The target is an acyltransferase from Bacteroidota, possibly a single domain of it.

Target sequence: MPYVMVASGGQFIIGKNFSMHNGIKGNPIGSYNKCTFFVDKGARLTIGDHVGISQAALICHHSITIGNDVKIGGGVRIYDTDFHSLDAAIRAGKDDILHKAKAPVVIGNNAFIGAFSIILKGVTIGQNSIIGAGSVVTRSVPDNQIWAGNPAKFIKEA

Starting minibinder: MLRIENGFVILDLEEIKSYEDLKRKAEEARKDYEVLELSEESYPATEEDNALLVITSEREGDEQIVRLAYKEGGKVKIIEITIKKKKN

Here is the predicted structure of the unmutated complex.
């Protein structure tokens, strides 16, 4: 079952004509996974109009904004946090959660995120841009470009 | 069904196609929780009311205040429910 989980002070917003595909019955790409929308304390997850998402996870600890007419392929993961401190000593201690890095993620209008790609914190995908399947996007992508790989790099104009 | 776990409001998005679906899910909380208040309101939608569904949550002490807004028929319809965990 596709679930939304909203913590105190969190906000989940979704526009019209949203399409979800969960499990193998909905879309065989992405296999048996279900869509998950997680909104942590004080975070904001916004999804625009005419967005299609298949078996993806959107884990929001700061803000994730999905524009209009975006397609998100099966198995995509979008995270606006490292989840843990990058410092091993801090990560081992009781204060780990206080030091996790967070930065907003923005997916521009008409973007297409290929299946099994990972979008990391602080990334903006420009409008009309395409991320090839199986990519790890660590840097922002300008408008109207195709990027792919791990780490994702420019391939050509879209 | 609407659930509260560890300060998170958890809502199953399947089968939500109307305000009445949201209201049903909110009212089902009475099965597992002490519902202190449940109120509804509506107002005409403006062009600034773009969202179909909005879910927000606030926690005040041992109470969770959940607000579910749904745009339908040119109106924004809202159900607000205040939930307290049942004592064992």
């Amino acid at each position: 079952m596709p679930y939304v989980m909203v913590a105190s002070g969190g906000q989940f917003i979704i526009g019209k004509n949203f399409s979800m595909h969960n499990g193998i019955k909905g879309n065989p790409i992405g296999s048996y996974n279900k869509c998950t929308f997680f909104v942590d304390k004080g975070a904001r997850l916004t999804i625009g109009d005419h967005v299609g998402i298949s078996q993806a996870a959107l884990i929001c600890h700061h803000s994730i904004t999905i524009g209009n007419d975006v397609k998100i392929g099966g198995g995509v993961r979008i995270y606006d946090t490292d989840f843990h401190s990058l410092d091993a000593a801090i990560r081992a201690g009781k204060d780990d959660i206080l030091h996790k890095a967070k930065a907003p993620v923005v997916i521009g209008n008409n973007a297409f995120i290929g299946a099994f790609s990972i979008i990391l914190k602080g990334v903006t995908i420009g409008q009309n841009s395409i991320i090839g399947a199986g990519s790890v996007v660590t840097r922002s992508v300008p408008d109207n470009q195709i990027w792919a790989g791990n780490p994702a790099k420019f391939i050509k104009e879209a | 069904m609407l659930r509260i776990e560890n300060g998170f409001v958890i809502l199953d998005l399947e089968e939500i196609k109307s305000y009445e679906d949201l209201k049903r899910k909110a009212e089902e909380a009475r099965k597992d929780y002490e519902v202190l208040e449940l109120s509804e309101e509506s107002y005409p939608a403006t062009e600034e009311d773009n969202a179909l569904l909005v879910i927000t949550s606030e926690r005040e002490g041992d109470e969770q205040i959940v607000r579910l807004a749904y745009k339908e028929g040119g109106k924004v319809k809202i159900i607000e429910i205040t939930i307290k965990k049942k004592k064992n």

All structures here are predicted, and every verdict on binding is computed from them rather than measured.

Round 1. Should the binder carry V9S, L13F and E58R, its affinity is predicted to fall sharply. In the parent, the starting design, Leu13 nestles among target Val4, Phe12, Met20 and Phe37, while Val9 hydrogen-bonds to target Val6, backbone to backbone. Phenylalanine may crowd that hydrophobic cluster, but the variant has no reliable placement on the target, leaving the cause open.

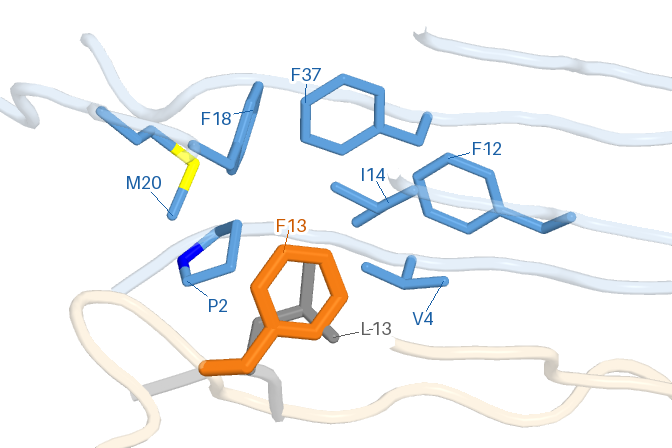
L13F beside target Val4, Phe12, Met20 and Phe37, with the old side chain gray, the new one orange and target residues blue. These views use one predicted model apiece and draw its polar contacts as dashes; the discussion ignores those that don't recur across predictions.

Round 2. Given L13Q, A51I, V54I and I55H, the model expects greatly diminished binding. No dependable complex emerges. The parent's Ile55 rests against target Val6 and Phe12, so both it and Leu13 give way to polar side chains on a greasy surface. Burying polar groups without partners is costly, which may explain the result.

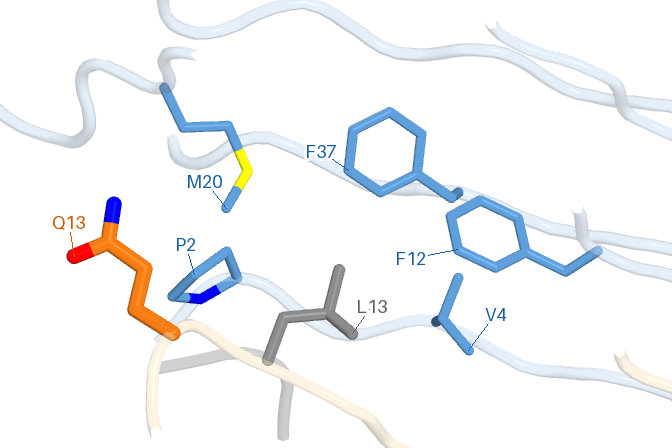
L13Q laid onto the parent's pose, near target Val4, Phe12, Met20 and Phe37.

Round 3. Predicted affinity for the variant with L13F, E14I, T56H and R59L goes down steeply. The parent's Glu14 lies against target Met1, its Thr56 against target Gln11, and its Arg59 hydrogen-bonds through the backbone to target Ser8. The new binding mode is uncertain. L13F is shared with round 1, making it a suspect, though never tested alone.

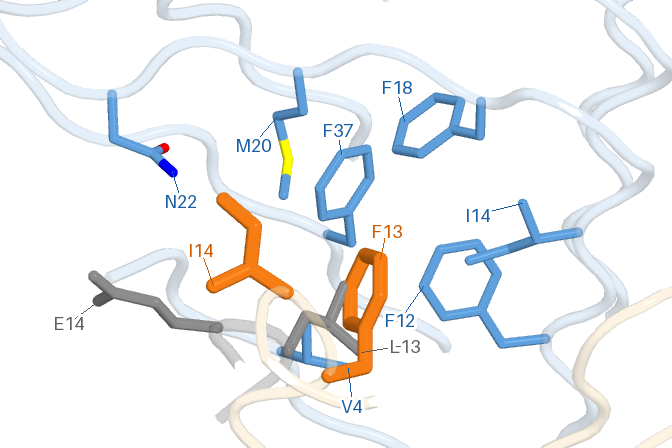
L13F and E14I with target Val4, Phe12, Met20, Asn22 and Phe37.

Round 4. Consider F8W, I10W and A51E. Relative to the parent, modelled affinity is much lowered. Binder Trp8 keeps phenylalanine's contacts with target Met5, Val6, Ala7 and Phe38, while Trp10 keeps target Met5 but loses Tyr3. Binder Glu51 settles against target Ile13, and hydrogen bonding to target Ser8 passes from binder Arg59 to Gly7. The bulky indoles reach no new partners and may fit less well.

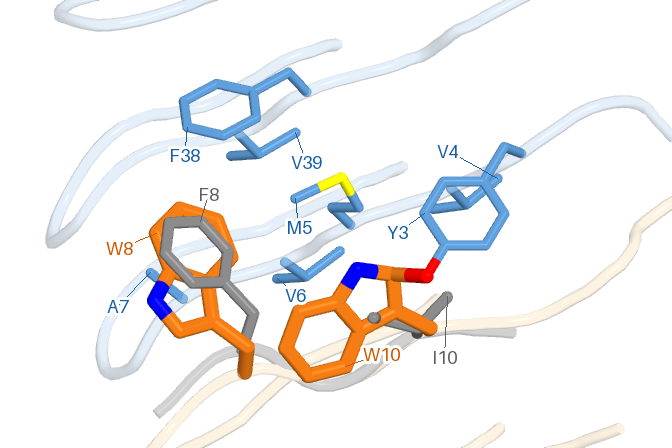
F8W and I10W with target Tyr3, Met5, Val6, Ala7 and Phe38.

Round 5. If I10L, L11P, L52D and V54G go ahead, the parent is predicted to be by far the better binder. The variant cannot be placed with confidence. The parent's Leu11 and Leu52 make backbone hydrogen bonds with target Val4 and Ile14, respectively, and its Val54 covers target Ile13. Proline lacks an amide hydrogen and glycine favors strands poorly, so both pairing strands may be weakened.

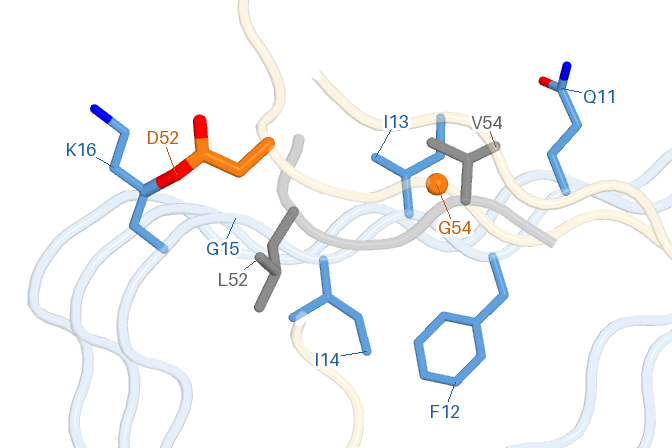
L52D and V54G with target Ile13, Ile14, Gly15 and Lys16.

Round 6. Should the binder carry F8Y, I10W and T56N, its computed affinity will drop a long way. Binder Tyr8 loses target Val6, Asn56 only grazes target Gln11, and Leu13 loses its backbone bond to target Pro2. Binder Val54 picks up Gln11, and this time Trp10 retains target Tyr3 and Met5. Asparagine suits a strand less well than threonine, which may contribute.

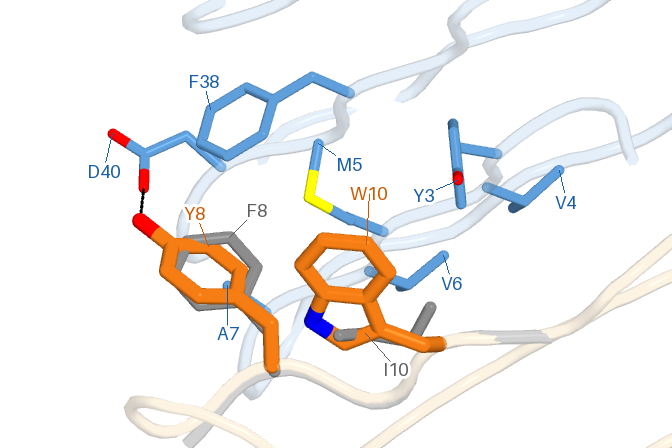
F8Y and I10W with target Tyr3, Met5, Val6, Ala7 and Phe38.

Round 7. Given D12V, L53M, I55M and E58H, the model expects much weaker binding. Both binder methionines keep their backbone bonds, but Met53 shifts its side chain from target Ile14 to Phe12, while Met55 leaves Phe12 and retains Val6. Binder positions 12 and 58 keep their neighbors. Flexible chains may fill this surface less snugly than branched ones.

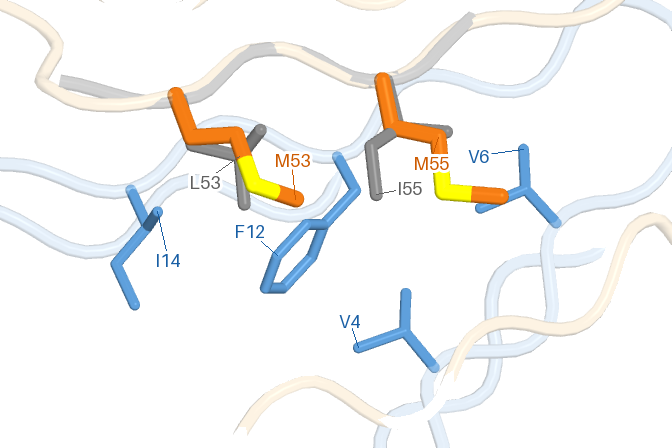
I55M and L53M with target Val4, Val6, Phe12 and Ile14.

Round 8. Predicted affinity for the variant with L11Q, D12Q and E14D goes down heavily. Its position on the target is unresolved. The parent's Leu11 pairs with target Val4, and its Asp12 lies against target Met1 and Tyr3. Glutamine can still form backbone bonds, so a polar side chain beside hydrophobic Val4 is one possible problem.

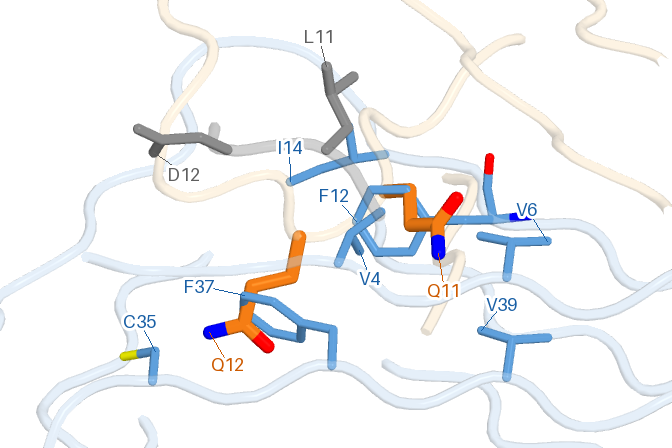
D12Q and L11Q laid onto the parent's pose, with target Val4, Val6, Phe12 and Phe37.

Round 9. Consider I10W, L11M and I55S. Relative to the parent, expected affinity is far lower. No trustworthy pose is found. Serine is small and polar, and would probably leave bare the patch of target Val6 and Phe12 that binder Ile55 covers. I10W, already part of two setbacks, could also contribute.

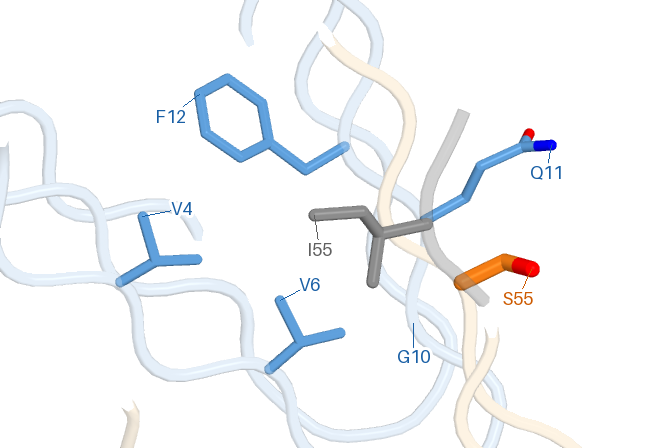
I55S with target Val4, Val6, Gln11 and Phe12.

Round 10. If E14D, L52P, R59D and N88R go ahead, the parent is predicted to remain much the stronger binder. The modelled complex is unreliable. Proline at binder position 52 could disrupt the backbone pairing with target Ile14. The parent's Glu14 and Arg59 also meet the target, at Met1 and Ser8, whereas its Asn88 has no lasting contact.

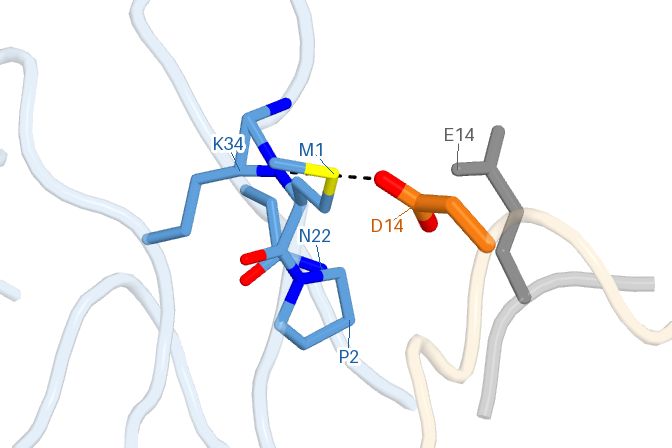
E14D with target Met1, Pro2, Asn22 and Lys34.

Round 11. Should the binder carry F8Y, A51G and L53E, its affinity is expected to fall markedly. The variant finds no settled placement. The parent's Leu53 both pairs with and leans on target Ile14, so glutamate would bring a charge to a nonpolar contact. Tyrosine also adds a hydroxyl to the binder ring that lies by target Met5 and Phe38.

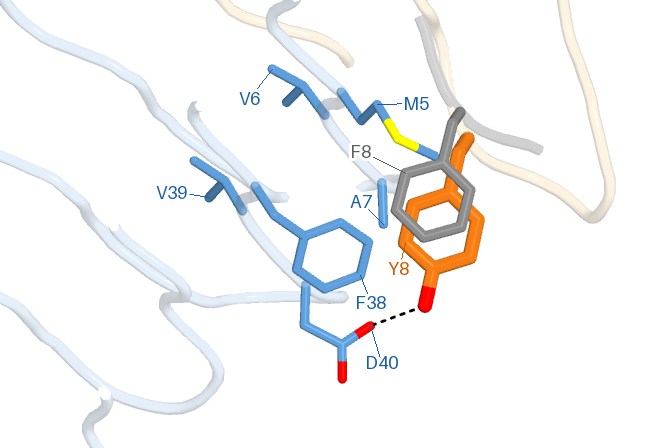
F8Y with target Met5, Val6, Ala7 and Phe38.

Round 12. Given I10F, N50T and L52Q, the model expects improved binding. Binder Phe10 holds target Met5 but not Tyr3, Thr50 brushes target Gly15 and Asp49, and Gln52 keeps the backbone bond to target Ile14 and contact with Gly15 while losing Lys16. Glutamine may suit this more polar end of the site.

Elsewhere, binder Gly7 gains a backbone bond to target Ser8, and binder Leu13 and Glu14 reach target Ile14 and Asn22. Binder Phe8 loses target Val6, and Leu13 its bond to target Pro2. This mixed exchange singles out no replacement, and all three enter the new parent.

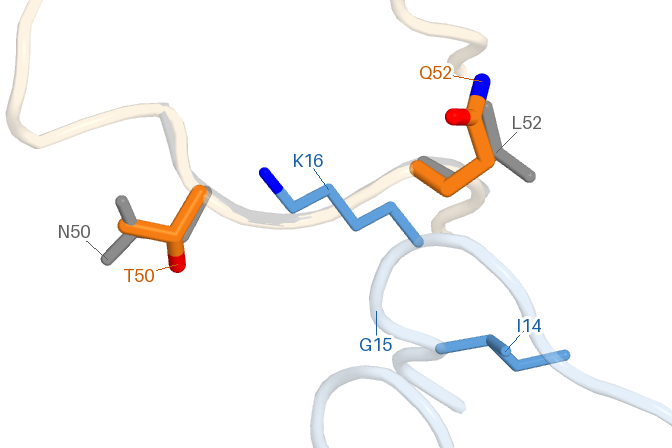
L52Q and N50T with target Ile14, Gly15 and Lys16.

Round 13. Predicted affinity for the variant with F8Y, F10Y, L13Y and T56A goes down sharply. No convincing pose remains. The tyrosines bring hydroxyls to largely hydrophobic contacts, including the target cluster around binder Leu13, where a ring may also be too large. Alanine offers target Gln11 less surface than binder Thr56 does.

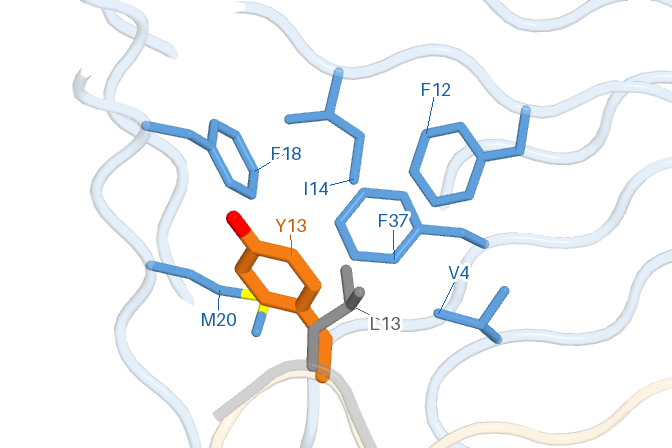
L13Y with target Val4, Phe12, Ile14, Met20 and Phe37.

Round 14. Consider A51W, Q52L and Q64L. Relative to the parent, computed affinity is greatly lowered. Binder Trp51 rests on target Ile13, Leu52 reproduces glutamine's contacts, and Leu64 gives up a faint touch on target Ser8. Binder Ser57 gains a hydrogen bond to the backbone of target Ala7, while Glu14 leaves target Asn22. These shifts do not explain so large a drop.

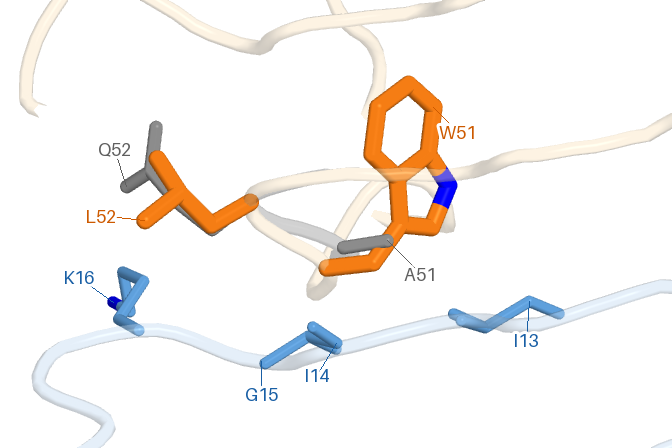
Q52L and A51W with target Ile13, Ile14, Gly15 and Lys16.

Round 15. If L11V, S39I, Y43R and K75L go ahead, the parent is predicted to be outperformed. Binder Val11 keeps the backbone pairing with target Val4 and adds side-chain contact, plausibly because compact, strand-favoring valine fits there. The other replacements make no lasting contact with the target but might act through the fold, so valine cannot take sole credit.

Binder Phe8 regains target Val6, Leu13 recovers its bond to target Pro2, and Glu58 hydrogen-bonds to target Ser8. Binder Gly7 loses its Ser8 bond, and Leu13 draws away from target Ile14 and Met20. All four replacements are carried forward.

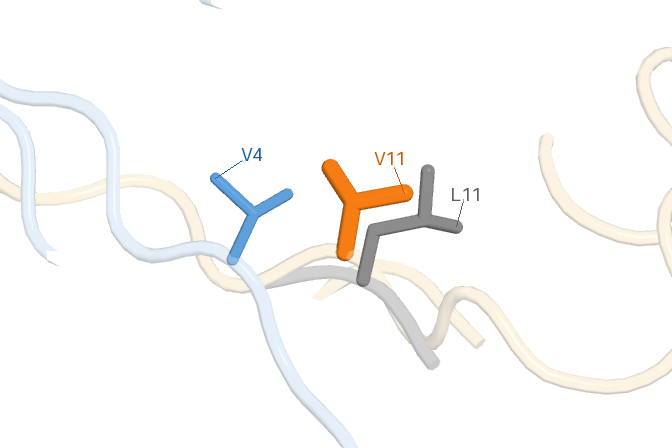
L11V beside target Val4.

Round 16. Should the binder carry G7K, V11I, E14R and V54T, its modelled affinity will fall considerably. Binder Ile11 and Arg14 preserve the parent's contacts with target Val4 and Pro2, and Lys7 only skims the target. Binder Thr54 loosens the hold on target Ile13, perhaps because a hydroxyl takes a methyl's place, and Leu13 loses its backbone bond to Pro2.

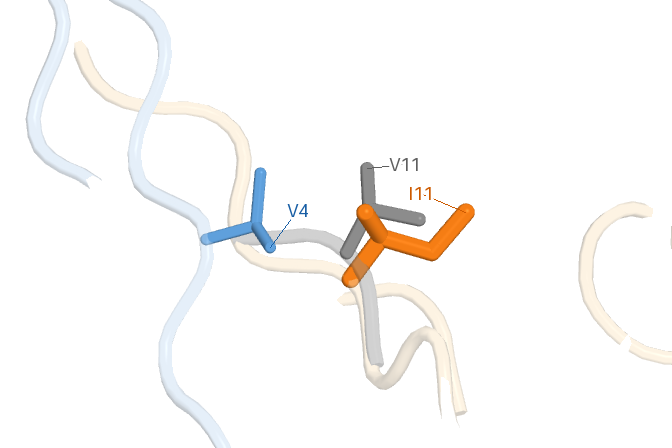
V11I beside target Val4.

Round 17. Given M1I, V9Y, S57Y and E58T, the model expects strongly diminished binding. Binder Tyr9 and Tyr57 keep their backbone bonds to target Val6 and Gly9, and Tyr57 spreads onto target Ala7 and Ser8. Binder Leu13 regains target Ile14 and Met20, and Glu14 hydrogen-bonds to target Asn22. However, binder Thr58 lacks glutamate's bond to Ser8, Ile1 leaves target Tyr3, and Leu13 loses its Pro2 bond. Those losses may outweigh the added surface.

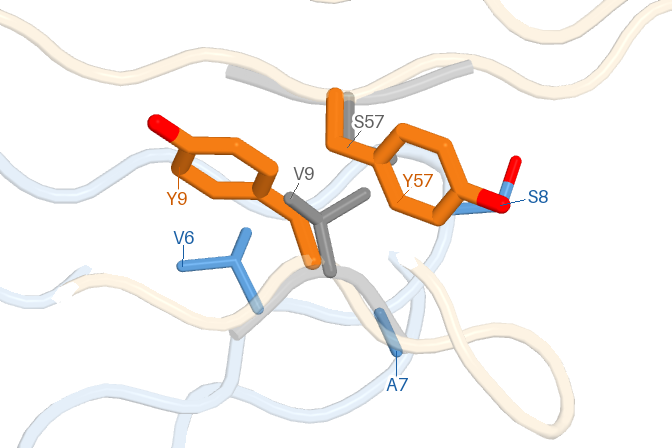
S57Y and V9Y with target Val6, Ala7 and Ser8.

The best design overall comes from round 15 and carries I10F, L11V, S39I, Y43R, N50T, L52Q and K75L. Its interface is modelled with confidence, and it is predicted to bind far better than the start.

Final sequence: MLRIENGFVFVDLEEIKSYEDLKRKAEEARKDYEVLELIEESRPATEEDTAQLVITSEREGDEQIVRLAYKEGGLVKIIEITIKKKKN

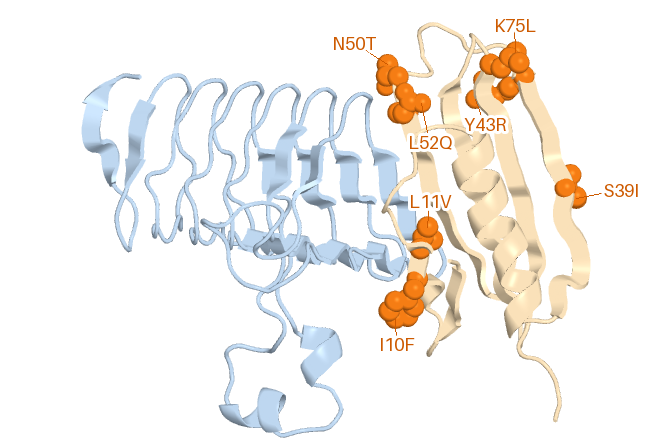
The whole final complex, with the target pale blue, the binder pale orange and side chains that differ from the start as orange spheres.

The predictions favor a binder that pairs two strands with the target's backbone. Binder positions 9, 11 and 13 bond to target Val6, Val4 and Pro2, while positions 52 and 53 bond to target Ile14, 55 to Phe12 and 57 to Gly9. These stretches appear to need strand-compatible residues, without proline.

For side chains, the models favor phenylalanine at binder positions 8 and 10 over target Met5, valine at 11 against target Val4, and leucine at 13 among target Val4, Phe12 and Phe37. Branched hydrophobic Leu53, Val54 and Ile55 on the binder cover target Ile14, Ile13 and Phe12. Polar binder residues fit at the margins, with Gln52 by target Gly15 and Lys16, Thr56 by Gln11 and Glu58 by Ser8.

The predictions disfavor tyrosine or tryptophan at binder positions 8 and 10, aromatic or polar residues at 13, and polar residues or methionine at 11, 53 and 55. Because replacements always come in groups, each of these preferences remains an inference.